Engineer: The target is an LSM domain protein from the Terrabacteria group.

Target sequence: MKLWTYVDKNVRVILKNGKEFNGRVSGYDDEVANDNGEDCIYLDVGMELLYEFRESEIKSIEVLD

Starting antibody Fv: VH: QVQLVQSGAEVKKPGASVKVSCKASGYTFTNHNINWVRQATGQGLEWMGWINPGSGKTGYAQKFQGRVTMTRNTSISTAYMELSSLRSEDTAVYYCARATFTLDGELLDYWGQGTTVTVSS VL: QSVLTQPPSVSAAPGQKVTISCSGSSSNIGSNGVSWYQQLPGTAPKLLIYDNNERPSGIPDRFSGSKSGTSATLGITGLQTGDEADYYCGTQEIIFSPYFVFGGGTKLTVL

Folding the sequences together gives this model.
Amino acid sequence: MKLWTYVDKNVRVILKNGKEFNGRVSGYDDEVANDNGEDCIYLDVGMELLYEFRESEIKSIEVLD
Amino acid sequence: QVQLVQSGAEVKKPGASVKVSCKASGYTFTNHNINWVRQATGQGLEWMGWINPGSGKTGYAQKFQGRVTMTRNTSISTAYMELSSLRSEDTAVYYCARATFTLDGELLDYWGQGTTVTVSS
Amino acid sequence: QSVLTQPPSVSAAPGQKVTISCSGSSSNIGSNGVSWYQQLPGTAPKLLIYDNNERPSGIPDRFSGSKSGTSATLGITGLQTGDEADYYCGTQEIIFSPYFVFGGGTKLTVL
């Protein structure tokens, strides 16, 4: 997935475990920039809580806007 | 490597204010909230609040509402905590900590070295 | 008075096993994952366990965690004198806003 292309977009993230989260992608880190060794996005779900989703956890991302 | 480096020790009189800085490096500053936690000598950890460095928005523990202000300067990856109207019971070590939110909730994965603030007459 | 309740102290000999309990409520431990923090004398806290039972890189597997209902447990096996520290549980609180809360701390003495 080209995760950096979603920054600032409102999305639905569907995880491999079936859970869904809606929010604005507030940021992106590549595997070099974080401690877990994989690309990730940060999702603001409307409470200023920046949820980290690793690429390996993500099934799909749907842009809503 | 993620690192949080805090400003040096402060000695203050009652009624004064203190502003502690926390410089972040080794990660994208705006991707993680910064929390502030204090610890009086021989006591436990006391959570004070958080700042979202991207938006600048904050949330404070009720105990500190009205006395604490958390800010940041994103151009230098630095968070600040200012506590006003200091009392002797505000004597503590003040920590900044980076927050990560997983599917299971919040955790504080990296901590600054702490800043000792002493309030005495 | 801490939101999460821990025993004030525990002790055991080197090589032994200890557990440290953390008791909360449905609005904190019952709803969110528990993290554990080690504070060695004179140092800042360090993340030891997150998401109830996950270890960050560099934390040996003799440290373990679990959660049942509104209670969490930190387990430490093969105790070493270097494990002598204060241990805190922490979790997100969801009632009244998304605040973080700590236990009162447990002093571990290795005799």

Analyst: All structures and binding effects discussed here are computed, not measured.

Engineer: Numbering sequentially along each chain, with HC for heavy and LC for light, what does HC N31->K do?

Analyst: HC N31, in CDR-H1, hydrogen-bonds to target D29 and the backbone of target Y28, and rests against target Y42. The swap is predicted to destabilize the complex. No reliable binding pose emerges, but lysine may be too long to replace those bonds, despite the acid nearby.

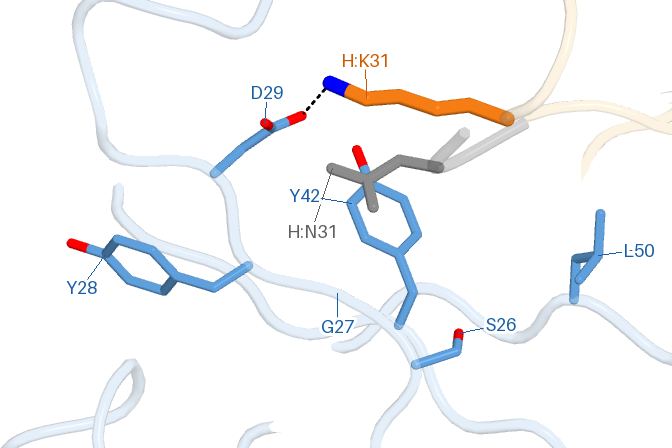
HC N31->K is shown with the old side chain gray, the new one orange, and target residues including Y28, D29 and Y42 blue. These views use one predicted model apiece and draw its polar contacts as dashes; a bond that most other predictions lack is treated as absent in the text.

Engineer: And a small side chain, HC N31->A?

Analyst: This removes the amide that bonds to target Y28 and D29. Predicted affinity decreases relative to the start. The new contacts are uncertain, though a methyl group cannot supply those hydrogen bonds.

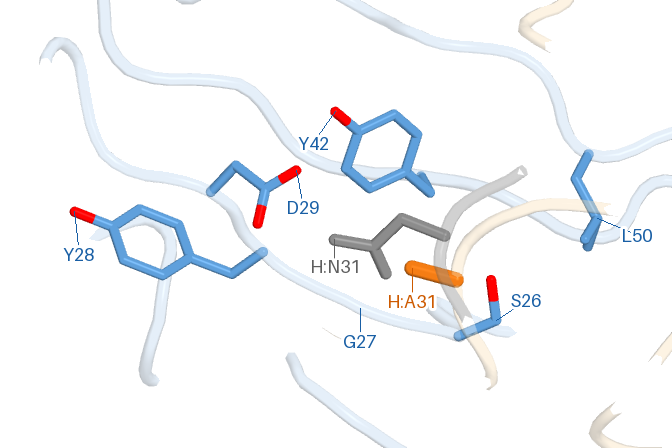
HC N31->A appears beside target Y28, D29 and Y42.

Engineer: What about HC N31->F?

Analyst: An aromatic ring replaces the amide lying against target Y42, and the calculation disfavors it. The design has no dependable pose. Any ring stacking presumably fails to repay the lost polar bonds.

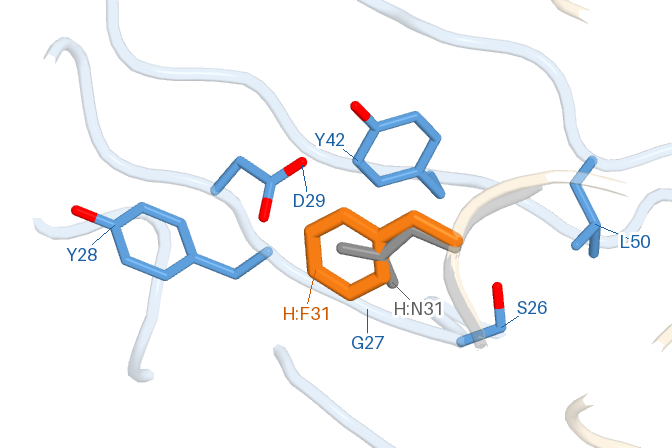
HC N31->F is laid onto the starting pose near target Y28, D29 and Y42.

Engineer: How does HC N31->D fare?

Analyst: Aspartate keeps roughly the shape that fits against target Y28, D29 and Y42. This design is expected to be a weaker binder. Its geometry is unresolved, but aspartate lacks the amide's hydrogen-bond donor and could repel target D29.

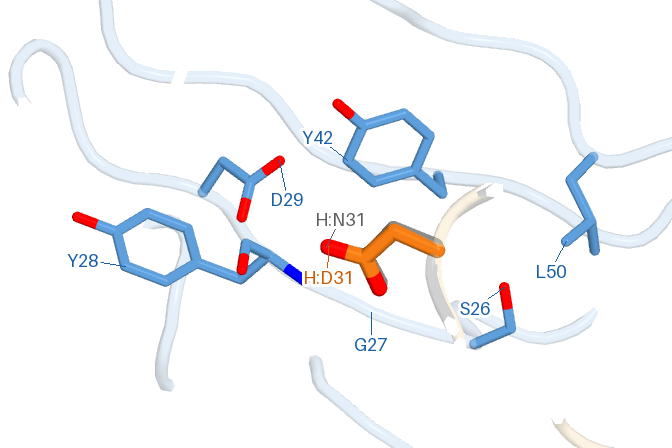
HC N31->D is overlaid on the starting pose beside target Y28, D29 and Y42.

Engineer: What happens next door with HC H32->A?

Analyst: HC H32, also in CDR-H1, lies against target Y42 and hydrogen-bonds to it. The swap is predicted to be harmful. The antibody cannot be placed with confidence, but alanine probably gives up both the bond and the ring contact.

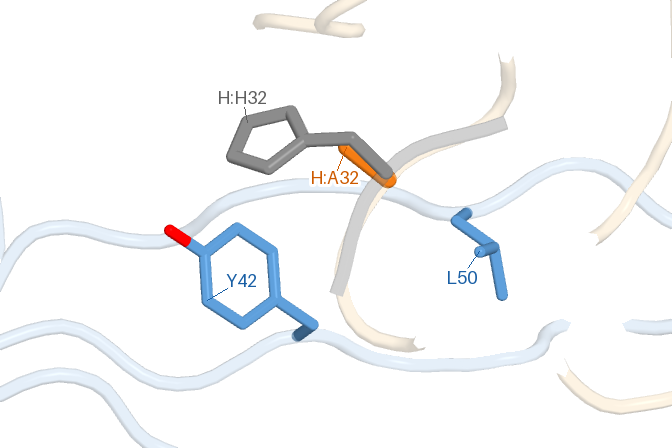
HC H32->A is shown with target Y42 and L50.

Engineer: And HC N31->Y?

Analyst: Tyrosine offers a ring and a hydroxyl where asparagine bonds to target Y28 and D29. Predicted affinity decreases, with no trustworthy pose to inspect. The hydroxyl may sit too far out to stand in for the amide.

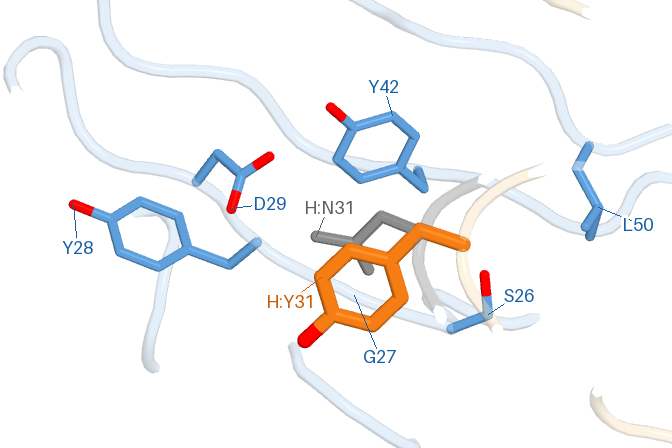
HC N31->Y appears with target Y28, D29 and Y42.

Engineer: What does HC N52->Y do in CDR-H2?

Analyst: HC N52 hydrogen-bonds to target E48, which HC N33, W50, S55 and K57 also contact. The swap is predicted to destabilize the complex. Where the ring settles is unclear, but it could crowd this cluster.

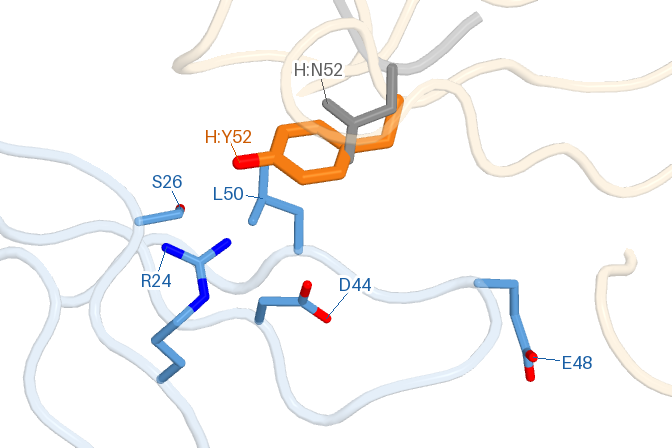
HC N52->Y is shown near target D44, E48 and L50.

Engineer: And HC N52->V?

Analyst: Valine is closer in size to the asparagine that bonds to target E48. The calculation disfavors it and gives no reliable arrangement. Since both replacements lose ground, the amide's hydrogen bond probably matters.

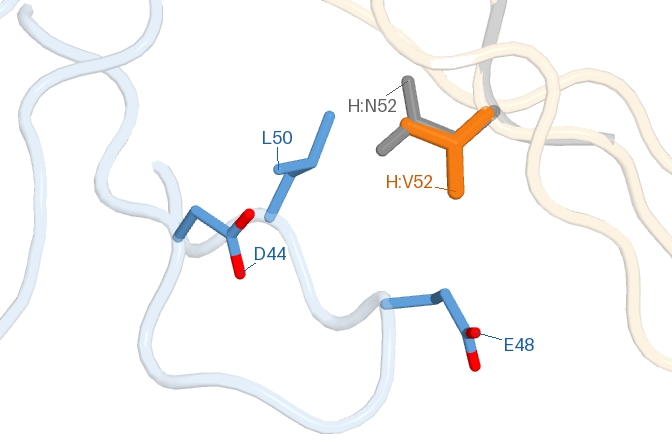
HC N52->V appears beside target D44, E48 and L50.

Engineer: How about HC H32->V?

Analyst: This puts a branched hydrocarbon where histidine meets target Y42. The design is expected to bind more weakly, so the start remains the running best. Its contacts are uncertain, but like alanine, valine has neither a ring nor a polar group, which may explain the result.

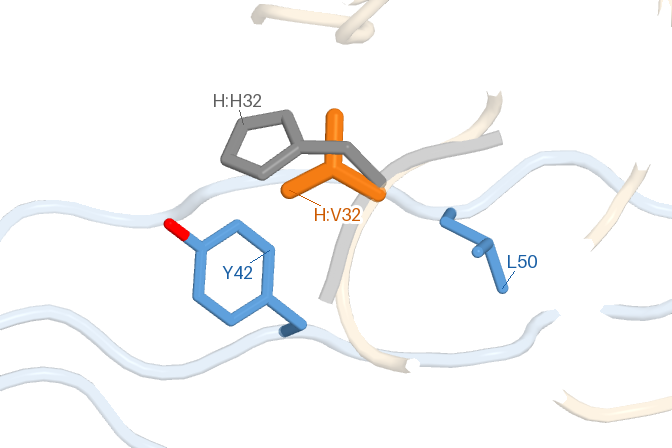
HC H32->V is drawn with target Y42 and L50.

Engineer: What does LC I94->G do?

Analyst: LC I94, in CDR-L3, has no consistent contact with the target. Predicted affinity increases greatly, and this design becomes the running best. Glycine makes no steady contact either, but LC F96 now rests on target M47, and HC T28 gains a backbone hydrogen bond to target D29. Glycine's flexibility may let the loop settle differently, though the contacts do not establish a cause.

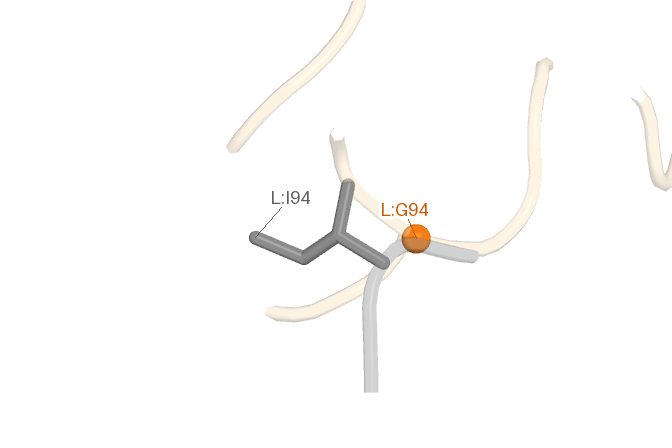
LC I94->G is shown with no target residue close enough to draw.

Engineer: Keeping that glycine, what about HC L103->D?

Analyst: HC L103, in CDR-H3, sits on a hydrophobic patch of target L15, F21 and F53. The swap is predicted to stabilize the complex and is carried forward. Aspartate still touches target L15 and F21 but leaves F53. It hydrogen-bonds to target N17 and lies against target K19, forming a salt bridge and a backbone hydrogen bond there. HC D104 also pairs with target K19, while HC V2 and R98 reach target D35.

There are costs: target E57 brings a like charge close, and the HC T28 backbone bond to target D29, the HC N31 bond to target Y28 and the LC F96 contact with target M47 drop out. The polar bonds at the patch's rim plausibly outweigh these.

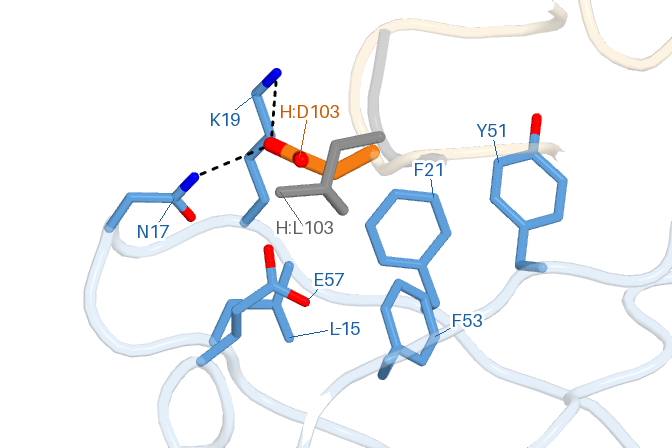
HC L103->D appears among target L15, N17, K19, F21, F53 and E57.

Engineer: With both swaps in place, what does LC Y99->D do?

Analyst: LC Y99 is another CDR-L3 residue without a persistent target contact. The calculation strongly favors the swap, making this the running best. Aspartate finds no steady partner either. LC P98 gains contact with target E48, while LC F96 leaves target L49 and HC V2 and R98 leave target D35. These shifts do not explain so large a gain, which may come indirectly from loop shape.

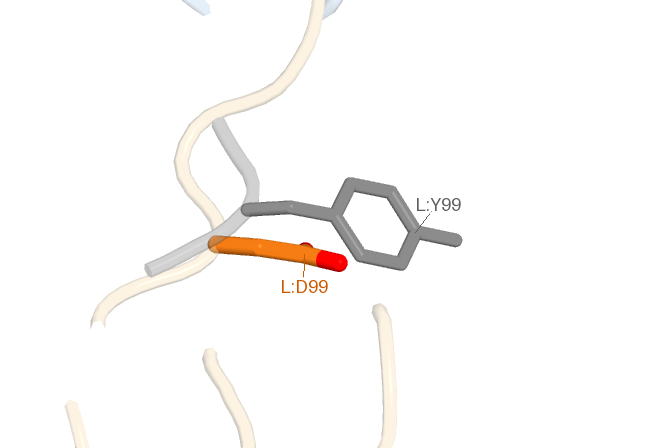
LC Y99->D is shown without target residues, as none lies near enough.

Engineer: What if HC G26->K is added to those three?

Analyst: HC G26, in CDR-H1, only grazes target V32 and A33. The swap is predicted to be harmless but no help, so it is not kept. Lysine just brushes target A33, and HC N52 gains packing against target E48. The position seems too peripheral for lysine to matter.

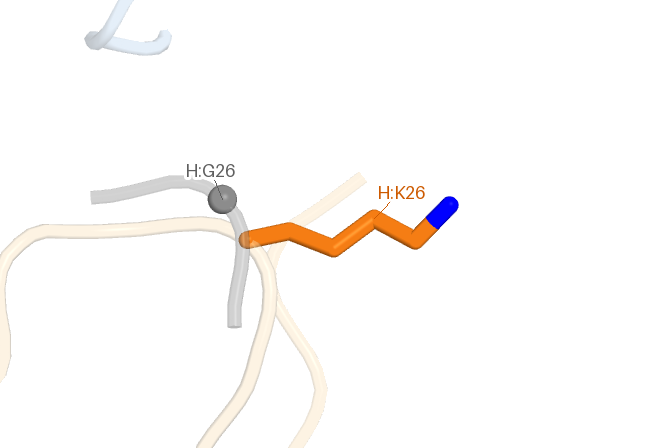
HC G26->K is shown with no target residue within drawing range.

Engineer: How does HC N31->K behave in the running best?

Analyst: Here HC N31 again bonds to the target Y28 backbone, as well as bonding to target D29 and touching Y42. Predicted affinity decreases sharply. Lysine keeps contact with target Y42 but bonds to the target S26 backbone instead. HC H32 loses its hold on target Y42, and HC T100 leaves target E52, although HC V2 and R98 regain target D35. The longer chain appears to unsettle its neighbors too.

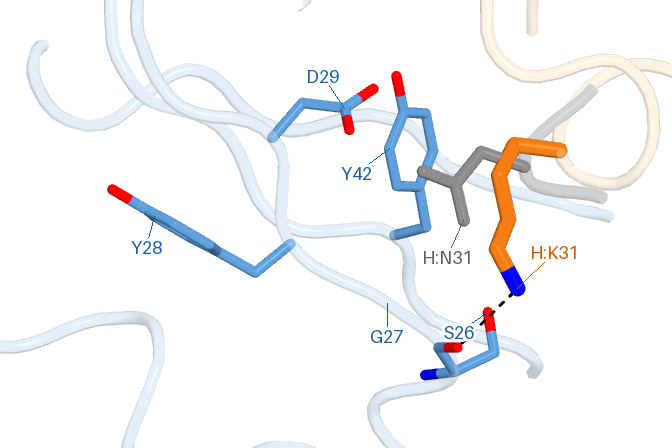
HC N31->K appears with target S26, Y28, D29 and Y42.

Engineer: And HC H32->R?

Analyst: The histidine still rests on target Y42 and hydrogen-bonds to it. Replacing it is predicted to be harmful. Arginine keeps both interactions and adds salt bridges to target D35 and E52. HC V2 and R98 also reach target D35, while HC T100 loses target E52. The contacts alone do not explain the decline, but a compact ring may fit better than a long, flexible chain.

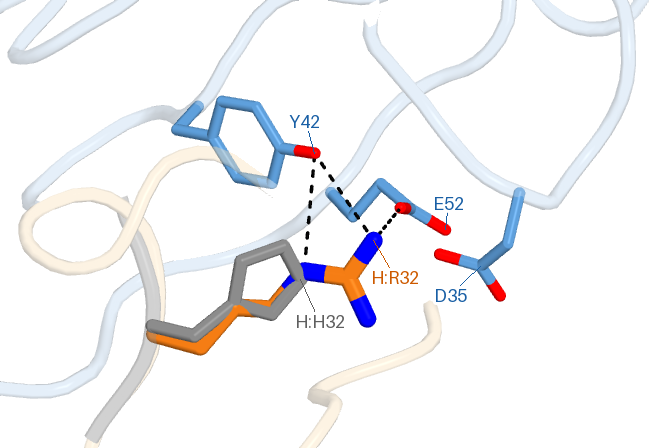
HC H32->R is shown with target D35, Y42 and E52.

Engineer: Which design is best overall?

Analyst: The one combining LC I94->G, HC L103->D and LC Y99->D. It is expected to be a much stronger binder than the start, and its interface is confidently predicted.

Final sequence: VH: QVQLVQSGAEVKKPGASVKVSCKASGYTFTNHNINWVRQATGQGLEWMGWINPGSGKTGYAQKFQGRVTMTRNTSISTAYMELSSLRSEDTAVYYCARATFTDDGELLDYWGQGTTVTVSS VL: QSVLTQPPSVSAAPGQKVTISCSGSSSNIGSNGVSWYQQLPGTAPKLLIYDNNERPSGIPDRFSGSKSGTSATLGITGLQTGDEADYYCGTQEGIFSPDFVFGGGTKLTVL

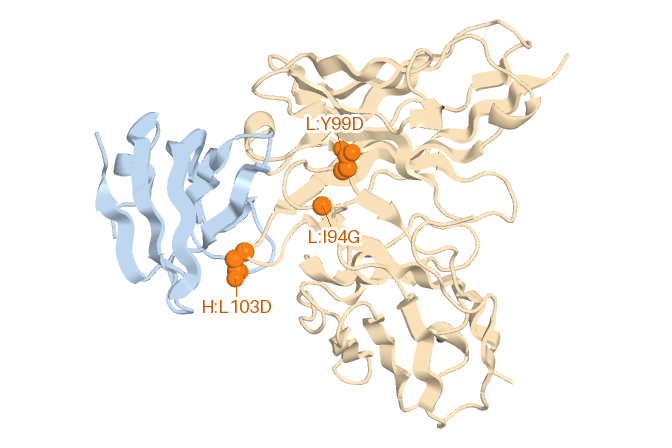
The final complex shows the target in pale blue and the binder in pale orange, with side chains that differ from the start as orange spheres.

Engineer: What does this target want from a binder?

Analyst: The predictions favor compact polar side chains in the first two HC loops: asparagine at HC 31 for target Y28 and D29, histidine at HC 32 for target Y42, and asparagine at HC 52 for target E48. That glutamate also meets HC W50 and forms a salt bridge with HC K57, while HC F101 covers target L49, L50 and Y51 and pairs backbones with target E52. No swap tests those three binder residues.

At HC 103, the calculation prefers aspartate to leucine, probably because it engages target N17 and K19. It also favors glycine at LC 94 and aspartate at LC 99, apparently through indirect effects.

The predictions argue against trading HC N31, H32 or N52 for hydrophobic or bulkier groups, and against adding charge at HC 31 or 32, even where new salt bridges form.